How does a binder grip a patch where greasy and charged side chains lie together? This mostly helical site on a Bacillaceae lipase offers aromatic and aliphatic surfaces that favor burial, beside polar groups that give up water readily only for a suitable partner. The binder is a nanobody of 122 residues. All structures and binding effects described here are computed, and none is measured.

Target sequence: MMRIEPLFYRPLALDLLYACVLAYKQYAQGGTFDVPEGYRLIKSFKASAVGVQEWFGFILESDDSIVIAFRGTQSEADWIADARIRQRPYPYNQQAGLVHEGFLAVYESCRDEIFETYQSLTPKPLYITGHSLGGALAALHALDVATNASFPEVTMYNYGAPRVGDPQFVQTYTNLVSNSRCFVNTTDTVPKIPPKRLYSPSTKQTIYYDQDPLQLSFTIQTGSTIGNHNPQTYSVGIWMMSDYPILVQK

Starting nanobody: QVQLQESGGGLVQAGGSLRLSCAASGTLNSNSIAGWYRQAPGKERELVAGITYDGISDYADSVKGRFTISRDNAKNTVYLQMNSLKPEDTAVYYCAVKLFQLVGLSFSYDYWGQGTQVTVSS

Structure prediction before any mutation:
Amino acid sequence: MMRIEPLFYRPLALDLLYACVLAYKQYAQGGTFDVPEGYRLIKSFKASAVGVQEWFGFILESDDSIVIAFRGTQSEADWIADARIRQRPYPYNQQAGLVHEGFLAVYESCRDEIFETYQSLTPKPLYITGHSLGGALAALHALDVATNASFPEVTMYNYGAPRVGDPQFVQTYTNLVSNSRCFVNTTDTVPKIPPKRLYSPSTKQTIYYDQDPLQLSFTIQTGSTIGNHNPQTYSVGIWMMSDYPILVQK
Amino acid sequence: QVQLQESGGGLVQAGGSLRLSCAASGTLNSNSIAGWYRQAPGKERELVAGITYDGISDYADSVKGRFTISRDNAKNTVYLQMNSLKPEDTAVYYCAVKLFQLVGLSFSYDYWGQGTQVTVSS
């Protein structure tokens, strides 16, 4: 029997975007934030950005779900804002090609603590999210989970995320993380960096980046680069965007 | 608990203007987004305008350039200024708000008003 599904689940997209806002509040408030009713805080975790440990997200649990959110940049992490482009092999899946070195370094600094935390939880549907840099970390985590963990369902929704890795990374990601949506404001510059092709004079090689083919876009021009990237802009943009129905086989 | 009450609907000639108001009872926080849906007879409800607490707005293509959404947070009120009205704009207009961190097992809840009729005559 054929069934109709939306292109994305709007209530979920808005709830996970709010989890991204909570990750910014966690940082701003020195590690605390208001946990949504119906959820328990399982873990707050730090990650190392440019050699400094900072609050970088949390794991929440409800009766029927687990939510992990990764924070975007709130520190003076020049390597993130500088669009440095060096790549390293993705260490958590041998088929996954190359990823942004800086994003991977931040993820590596918190990865083992997160996986240790998962060992103490009863498996439930896992929701992975992040805005900006946090969206890149969310993608890195989603592939790691799809490869190295046993959740009954894995969902990744991210917002205004930069490109994470090369075409091989995107191909492997797309094959293994089937329930993934990347939301993009077309006026936001962050999802356009790093560029898809760059020549590196130091290595004399062309460096390639790609993006998830399931990018879902809206257009809001706020008149500023900061405004176009802001989670609040994403909230109204996602609320207004079409989730036009698609046919799926049951 | 948020209750929404729309006002300002009515009958207007094509090319005219109306201003809808939506008064909210209850607390709207800085993470709320507010908007207007409309539903014409025999058609699905469509979201025509949305606005953040801080005033960032977006519009459906069918009303862009003709409708303006605004909010007055001190009065806890959301407005829809509708200009250059067309017969196709005839519908019941509903105020809607999404609040985060309220009650239940979700990060957010949706609230809806009772609706106000807008009729645009040719």

Residues are numbered sequentially along each chain, not by an antibody scheme. Mutations are always in the nanobody, whose binding loops are CDR1, CDR2 and CDR3. Each step is made on the running best and compared with it.

## Step 1: F107L

What happens when F107L replaces an aromatic ring in CDR3 with a smaller, branched side chain?

Prediction: Affinity is about the same, so the starting design remains the running best. The phenylalanine rests against target D15, Y18, P36, Y39 and L60, whereas leucine only grazes D15. Binder I56 gains contact with target Q232. The ring seems to contribute less than its broad footprint suggests.

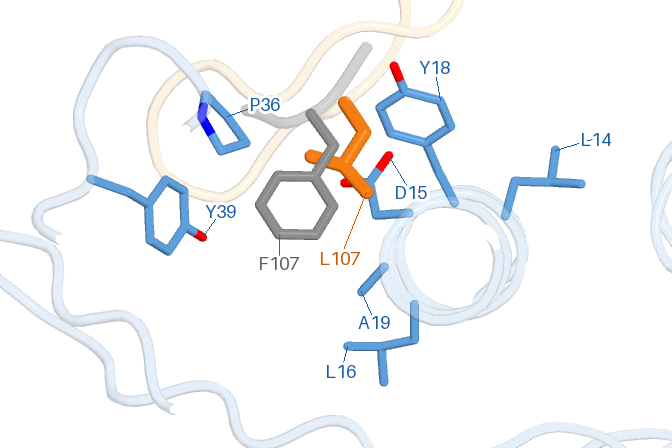
F107L near target D15, Y18, P36 and Y39, with the old side chain gray, the new one orange and target residues blue. Only one of the repeated predictions is pictured each time, with dashes for its possible hydrogen bonds; only those that persist from model to model count as bonds in the text.

## Step 2: A96W

How does the interface respond to A96W at the base of CDR3?

Prediction: Predicted affinity is far lower, and the mutation is dropped. Alanine sits against target W239, but the tryptophan variant cannot be placed reliably on the target. A plausible inference is that the space beside W239 fits a methyl group and has no room for a second indole.

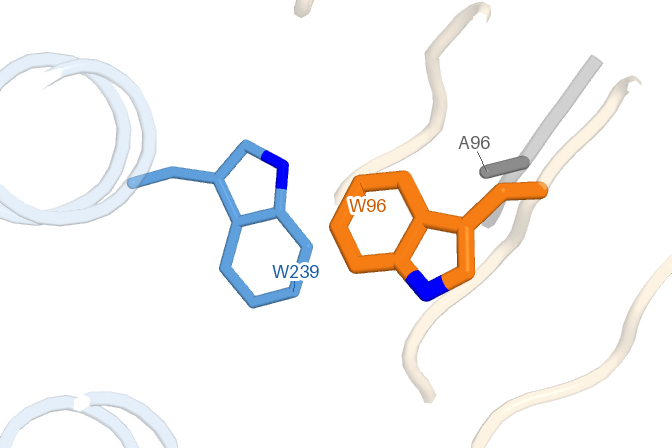
A96W beside target W239.

## Step 3: S30P/A34G/I56F/S108P

What follows from S30P/A34G/I56F/S108P, which alters all three loops?

Prediction: The set is predicted to weaken binding greatly and is discarded. Beforehand, binder S30 and A34 brush target Q232 and W239 respectively, I56 lies against target T222 and T233, and S108 hydrogen-bonds to target D15. Afterwards the model finds no dependable arrangement. Prolines restrict the backbone, glycine loosens it and phenylalanine adds bulk, but their effects cannot be separated here.

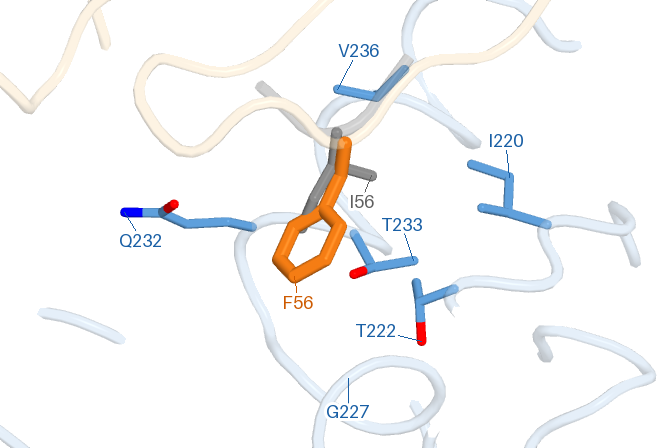
I56F among target I220, T222, Q232, T233 and V236.

## Step 4: S106R

What does S106R do by putting a long, positive side chain in CDR3?

Prediction: Predicted affinity is higher, and this becomes the running best. Serine lightly touches target D15 and E37, while arginine only skims target P36. General attraction to the nearby acids is conceivable, but no salt bridge appears, and the contacts do not explain the gain.

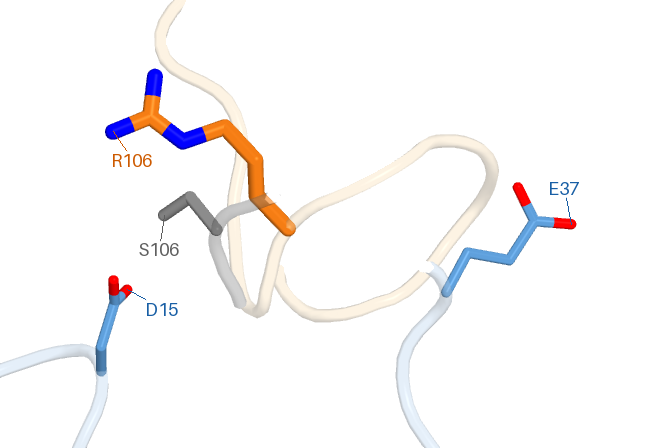
S106R with target D15 and E37.

## Step 5: I56T/D58E/G104Y/L105D

How does the design fare with I56T/D58E/G104Y/L105D, split between CDR2 and CDR3?

Prediction: Modelled binding is much weaker, so none of these is kept. In the running best, binder I56 meets target T222, D58 meets target I220 and M240, and G104 and L105 lie at the fringe near target E37. The variant has no trustworthy docked structure. Lost nonpolar surface, added bulk or a new acid near E37 could each contribute.

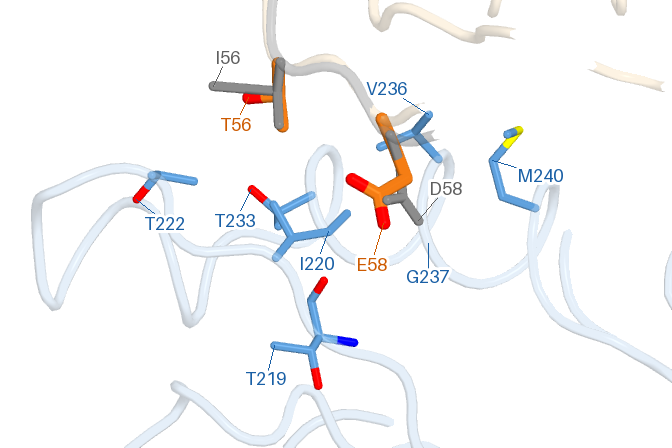
D58E and I56T near target I220, T222, T233 and M240.

## Step 6: Q101E

What is the effect of Q101E, which turns a CDR3 amide into an acid?

Prediction: This mutation is predicted to weaken binding and is left behind. Binder Q101 hydrogen-bonds to target Y18 in the starting design, but it has no persistent contact in the running best, and neither does glutamate. Contacts therefore give no explanation, though extra negative charge may be unwelcome near the target's acidic residues.

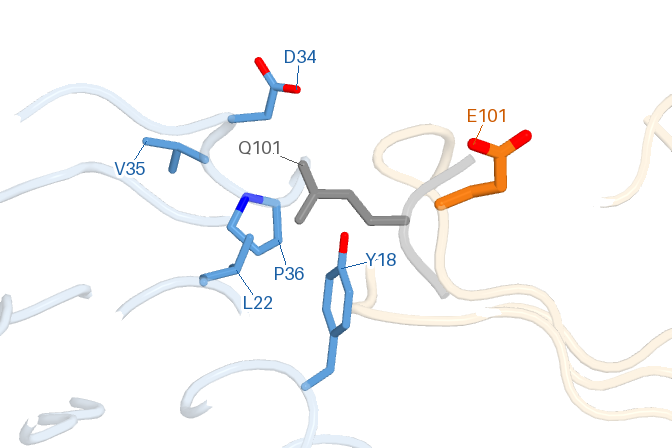
Q101E near target Y18, L22, D34 and P36.

## Step 7: S108T

Does the methyl group added by S108T in CDR3 matter?

Prediction: Computed affinity is essentially unchanged, and serine stays. Threonine preserves the hydrogen bond to target D15 and adds one involving the backbone. Binder Y37 and K98 also come to rest on target W239. Either small hydroxyl side chain appears to serve, and extra contacts need not mean tighter binding.

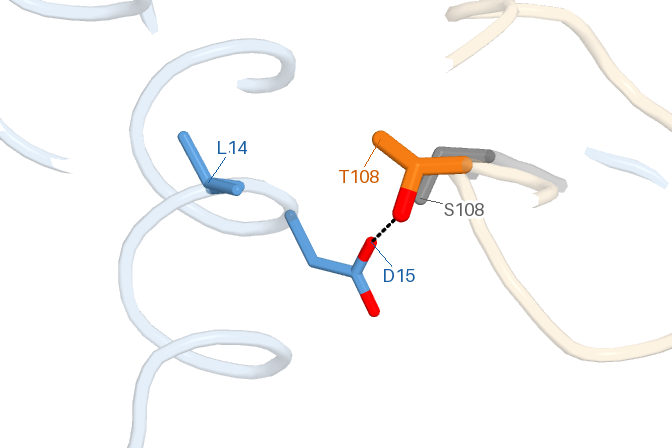
S108T beside target L14 and D15.

## Step 8: D58E

What does D58E do on its own in CDR2?

Prediction: Predicted affinity is sharply lower, and aspartate is retained. Both acids lie against target I220 and M240, so the contact partners do not account for the loss. Perhaps the extra methylene pushes the carboxylate into a poorer position by this nonpolar surface. The mutation could suffice to explain step 5, although that does not clear its companions.

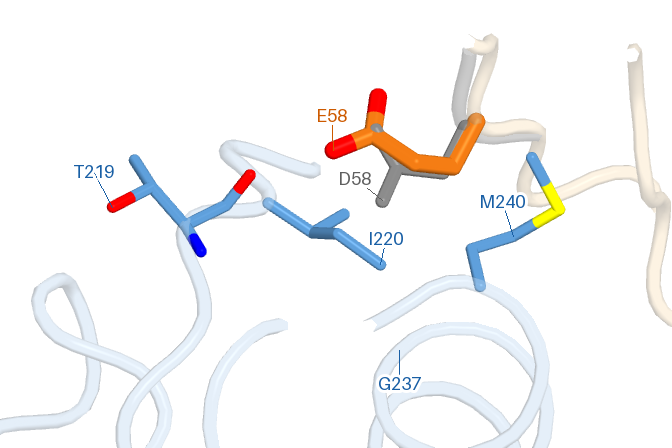
D58E near target I220, G237 and M240.

## Step 9: Q101S

How does a small, neutral side chain fare in CDR3 with Q101S?

Prediction: Modelled binding holds about level, leaving the running best as it is. Serine grazes target D15 and Y18, where glutamine has no lasting partner. Binder K98 gains target W239, while F107 loses target D15 and Y39, and S108 loses its hydrogen bond to D15. Together with step 6, this suggests that charge matters more than length at position 101.

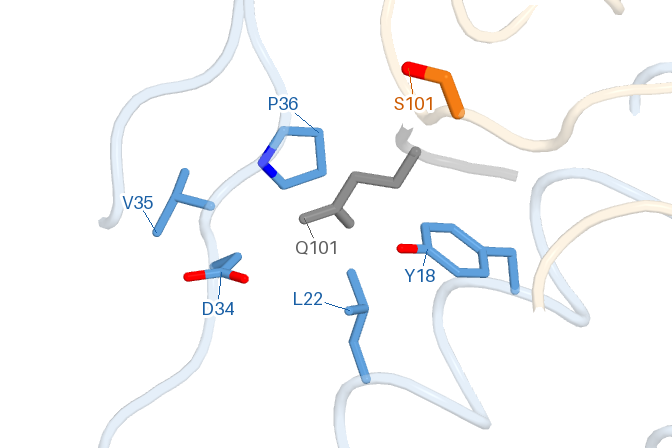
Q101S near target Y18, L22, D34 and P36.

## Step 10: I51Y

What comes of introducing an aromatic ring into CDR2 with I51Y?

Prediction: The change is predicted to weaken binding severely and is not kept. Both side chains make only glancing contact with target V236. Binder I56 gains V236 and K98 gains target W239, while F107 loses target Y39. These shifts hardly explain so large a loss, and tyrosine may instead disturb the nanobody's own packing beneath CDR2.

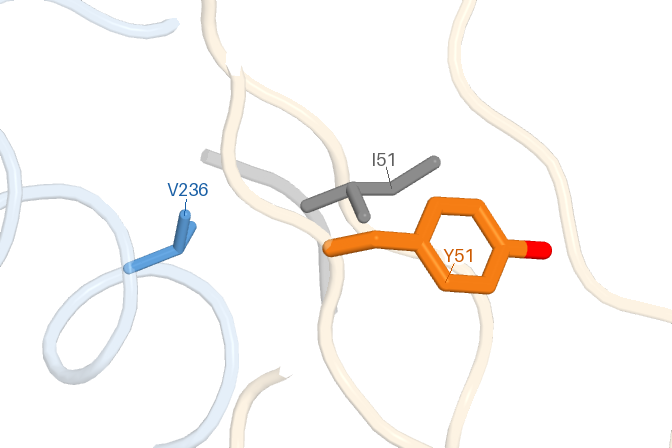
I51Y with target V236.

## Step 11: I33L/T52I/I56L/F107S

What is the combined effect of I33L/T52I/I56L/F107S across the three loops?

Prediction: Affinity is computed to be far lower, and the set is dropped. Binder L33 keeps target W239 and trades S235 for V236. I52 keeps target Q232 and V236, and L56 adds target T233 to T222. Serine at 107 gives up the ring's contacts with target D15, A19, P36, Y39 and L60.

The nanobody also shifts, with its F100 reaching target S235 and its S108 losing the bond to D15. Stripping nonpolar bulk from 107 is a possible cause, but it is not tested alone.

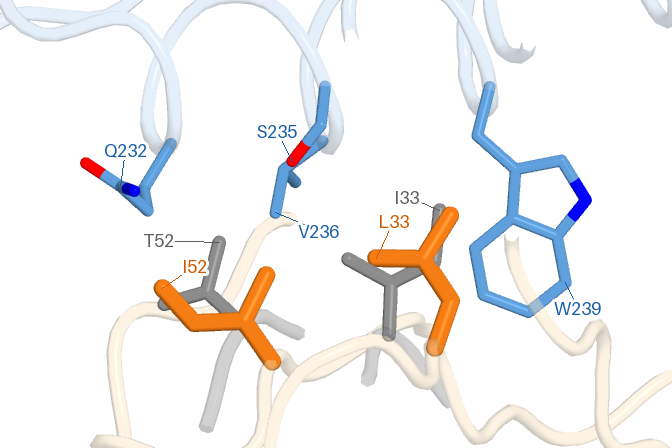
I33L and T52I near target Q232, S235, V236 and W239.

## Step 12: I33L

What does I33L in CDR1 do by itself?

Prediction: It is predicted to strengthen binding and joins S106R in the running best. Isoleucine contacts target S235 and W239, and leucine keeps both while adding V236. Moving the branch farther from the backbone probably fits this helix face better. The loss in step 11 thus seems to arise from the other mutations or their combination.

CDR3 also sits differently in this design: binder L102 now lies against target D15, P36 and Y39, and F107 against target P11.

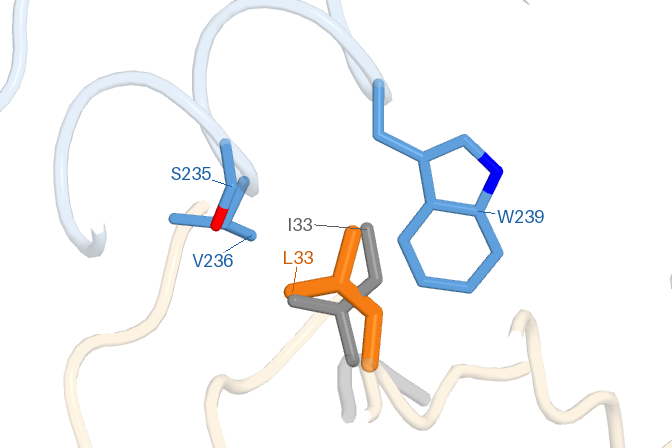
I33L beside target S235, V236 and W239.

## Step 13: F100G/Q101E/L102E/G104P

How does remodelling the middle of CDR3 with F100G/Q101E/L102E/G104P turn out?

Prediction: Predicted affinity is much lower, so the running best stands. Removing the ring at binder 100 forfeits target L14, Y18 and S235, and glutamate at 102 loses leucine's hold on target D15, P36 and Y39. Position 104 moves from grazing target Y39 to grazing E37.

Binder E101 does settle against target Y18 and form a salt bridge with K25, but this does not rescue the set. An acid replacing leucine beside D15 is a plausible liability, though no mutation is isolated.

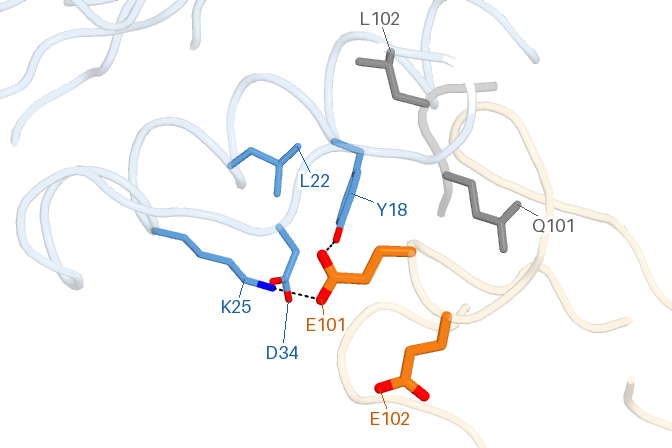
Q101E and L102E near target Y18, L22, K25 and D34, with the old binder laid onto the new pose.

## Step 14: N31D/K98I/F100G/F107L

What results from N31D/K98I/F100G/F107L, in CDR1 and CDR3?

Prediction: Together these are predicted to strengthen binding, and all are carried forward. Binder D31 keeps asparagine's contact with target Y18 and adds a salt bridge to K25. I98 keeps target W239 but loses L14, offering an uncharged surface to the indole. G100 exchanges the ring's contacts for a backbone hydrogen bond to Y18. L107 stays on target P11, and binder I56 gains target T222.

Charge pairing and removal of a lysine from nonpolar surroundings may both help, but the credit belongs to the set. F100G also appears in step 13, so its presence alone does not decide the outcome.

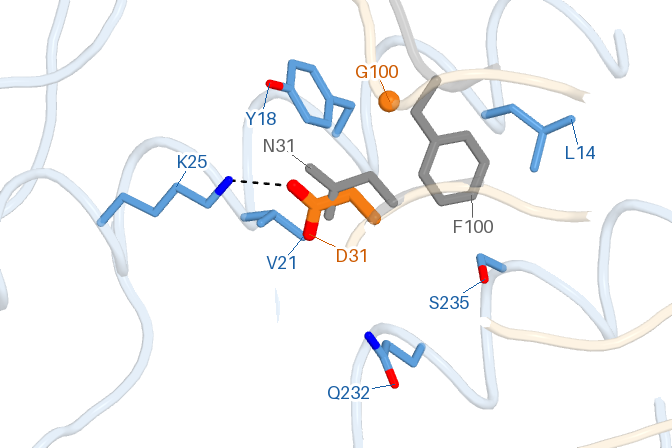
N31D and F100G near target L14, Y18, K25 and S235.

## Step 15: L105G

What happens when L105G removes a side chain from CDR3?

Prediction: Expected affinity scarcely changes, and leucine is kept. It rests on target L12, whereas glycine only brushes target P11. The contact with L12 appears to be dispensable.

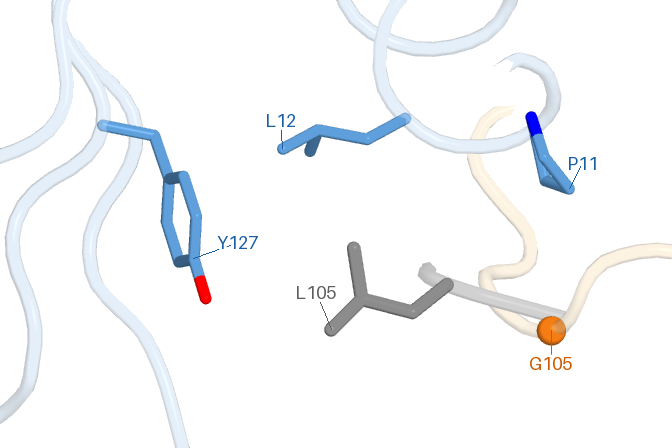
L105G near target P11, L12 and Y127.

## What this target wants

The best design overall comes from step 14 and carries N31D/I33L/K98I/F100G/S106R/F107L. Its predicted affinity is far higher than that of the start, and its interface is modelled with confidence.

Final nanobody: QVQLQESGGGLVQAGGSLRLSCAASGTLNSDSLAGWYRQAPGKERELVAGITYDGISDYADSVKGRFTISRDNAKNTVYLQMNSLKPEDTAVYYCAVILGQLVGLRLSYDYWGQGTQVTVSS

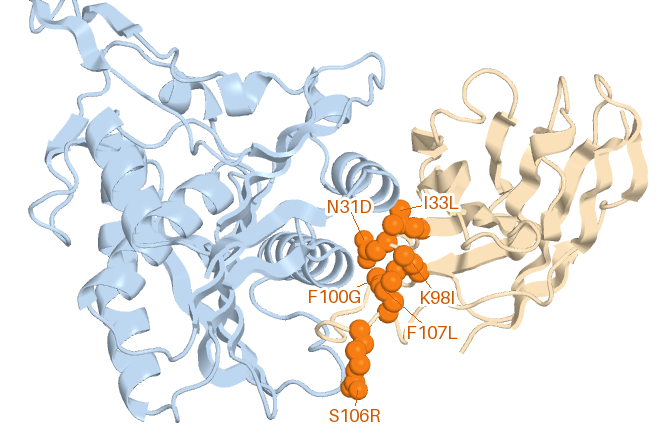
The final complex, with the target pale blue, the binder pale orange and side chains that differ from the start as orange spheres.

The predictions favor close, mostly nonpolar cover of the target helix bearing V236, W239 and M240. Binder L33, Y37, L47 and I98 surround W239, with Y37 also hydrogen-bonding to it. Leucine at 33 has support as a single mutation. Alongside, binder T52 meets target Q232 and V236, I56 meets T222 and T233, and the short acid D58 meets I220 and M240.

At the target helix bearing D15, Y18 and K25, the favored design pairs binder D31 with K25 and uses backbone hydrogen bonds from G100 to Y18 and from V103 and G104 to D15. Binder L102 covers target P36 and Y39. Arginine is favored at binder 106 for unclear reasons, while 105, 107 and 108 each tolerate the single substitution tried there.

The predictions argue against bulky aromatics at binder 51 and 96, a longer acid at 58, and glutamate at 101. They also caution against judging a mutation by its new contacts alone.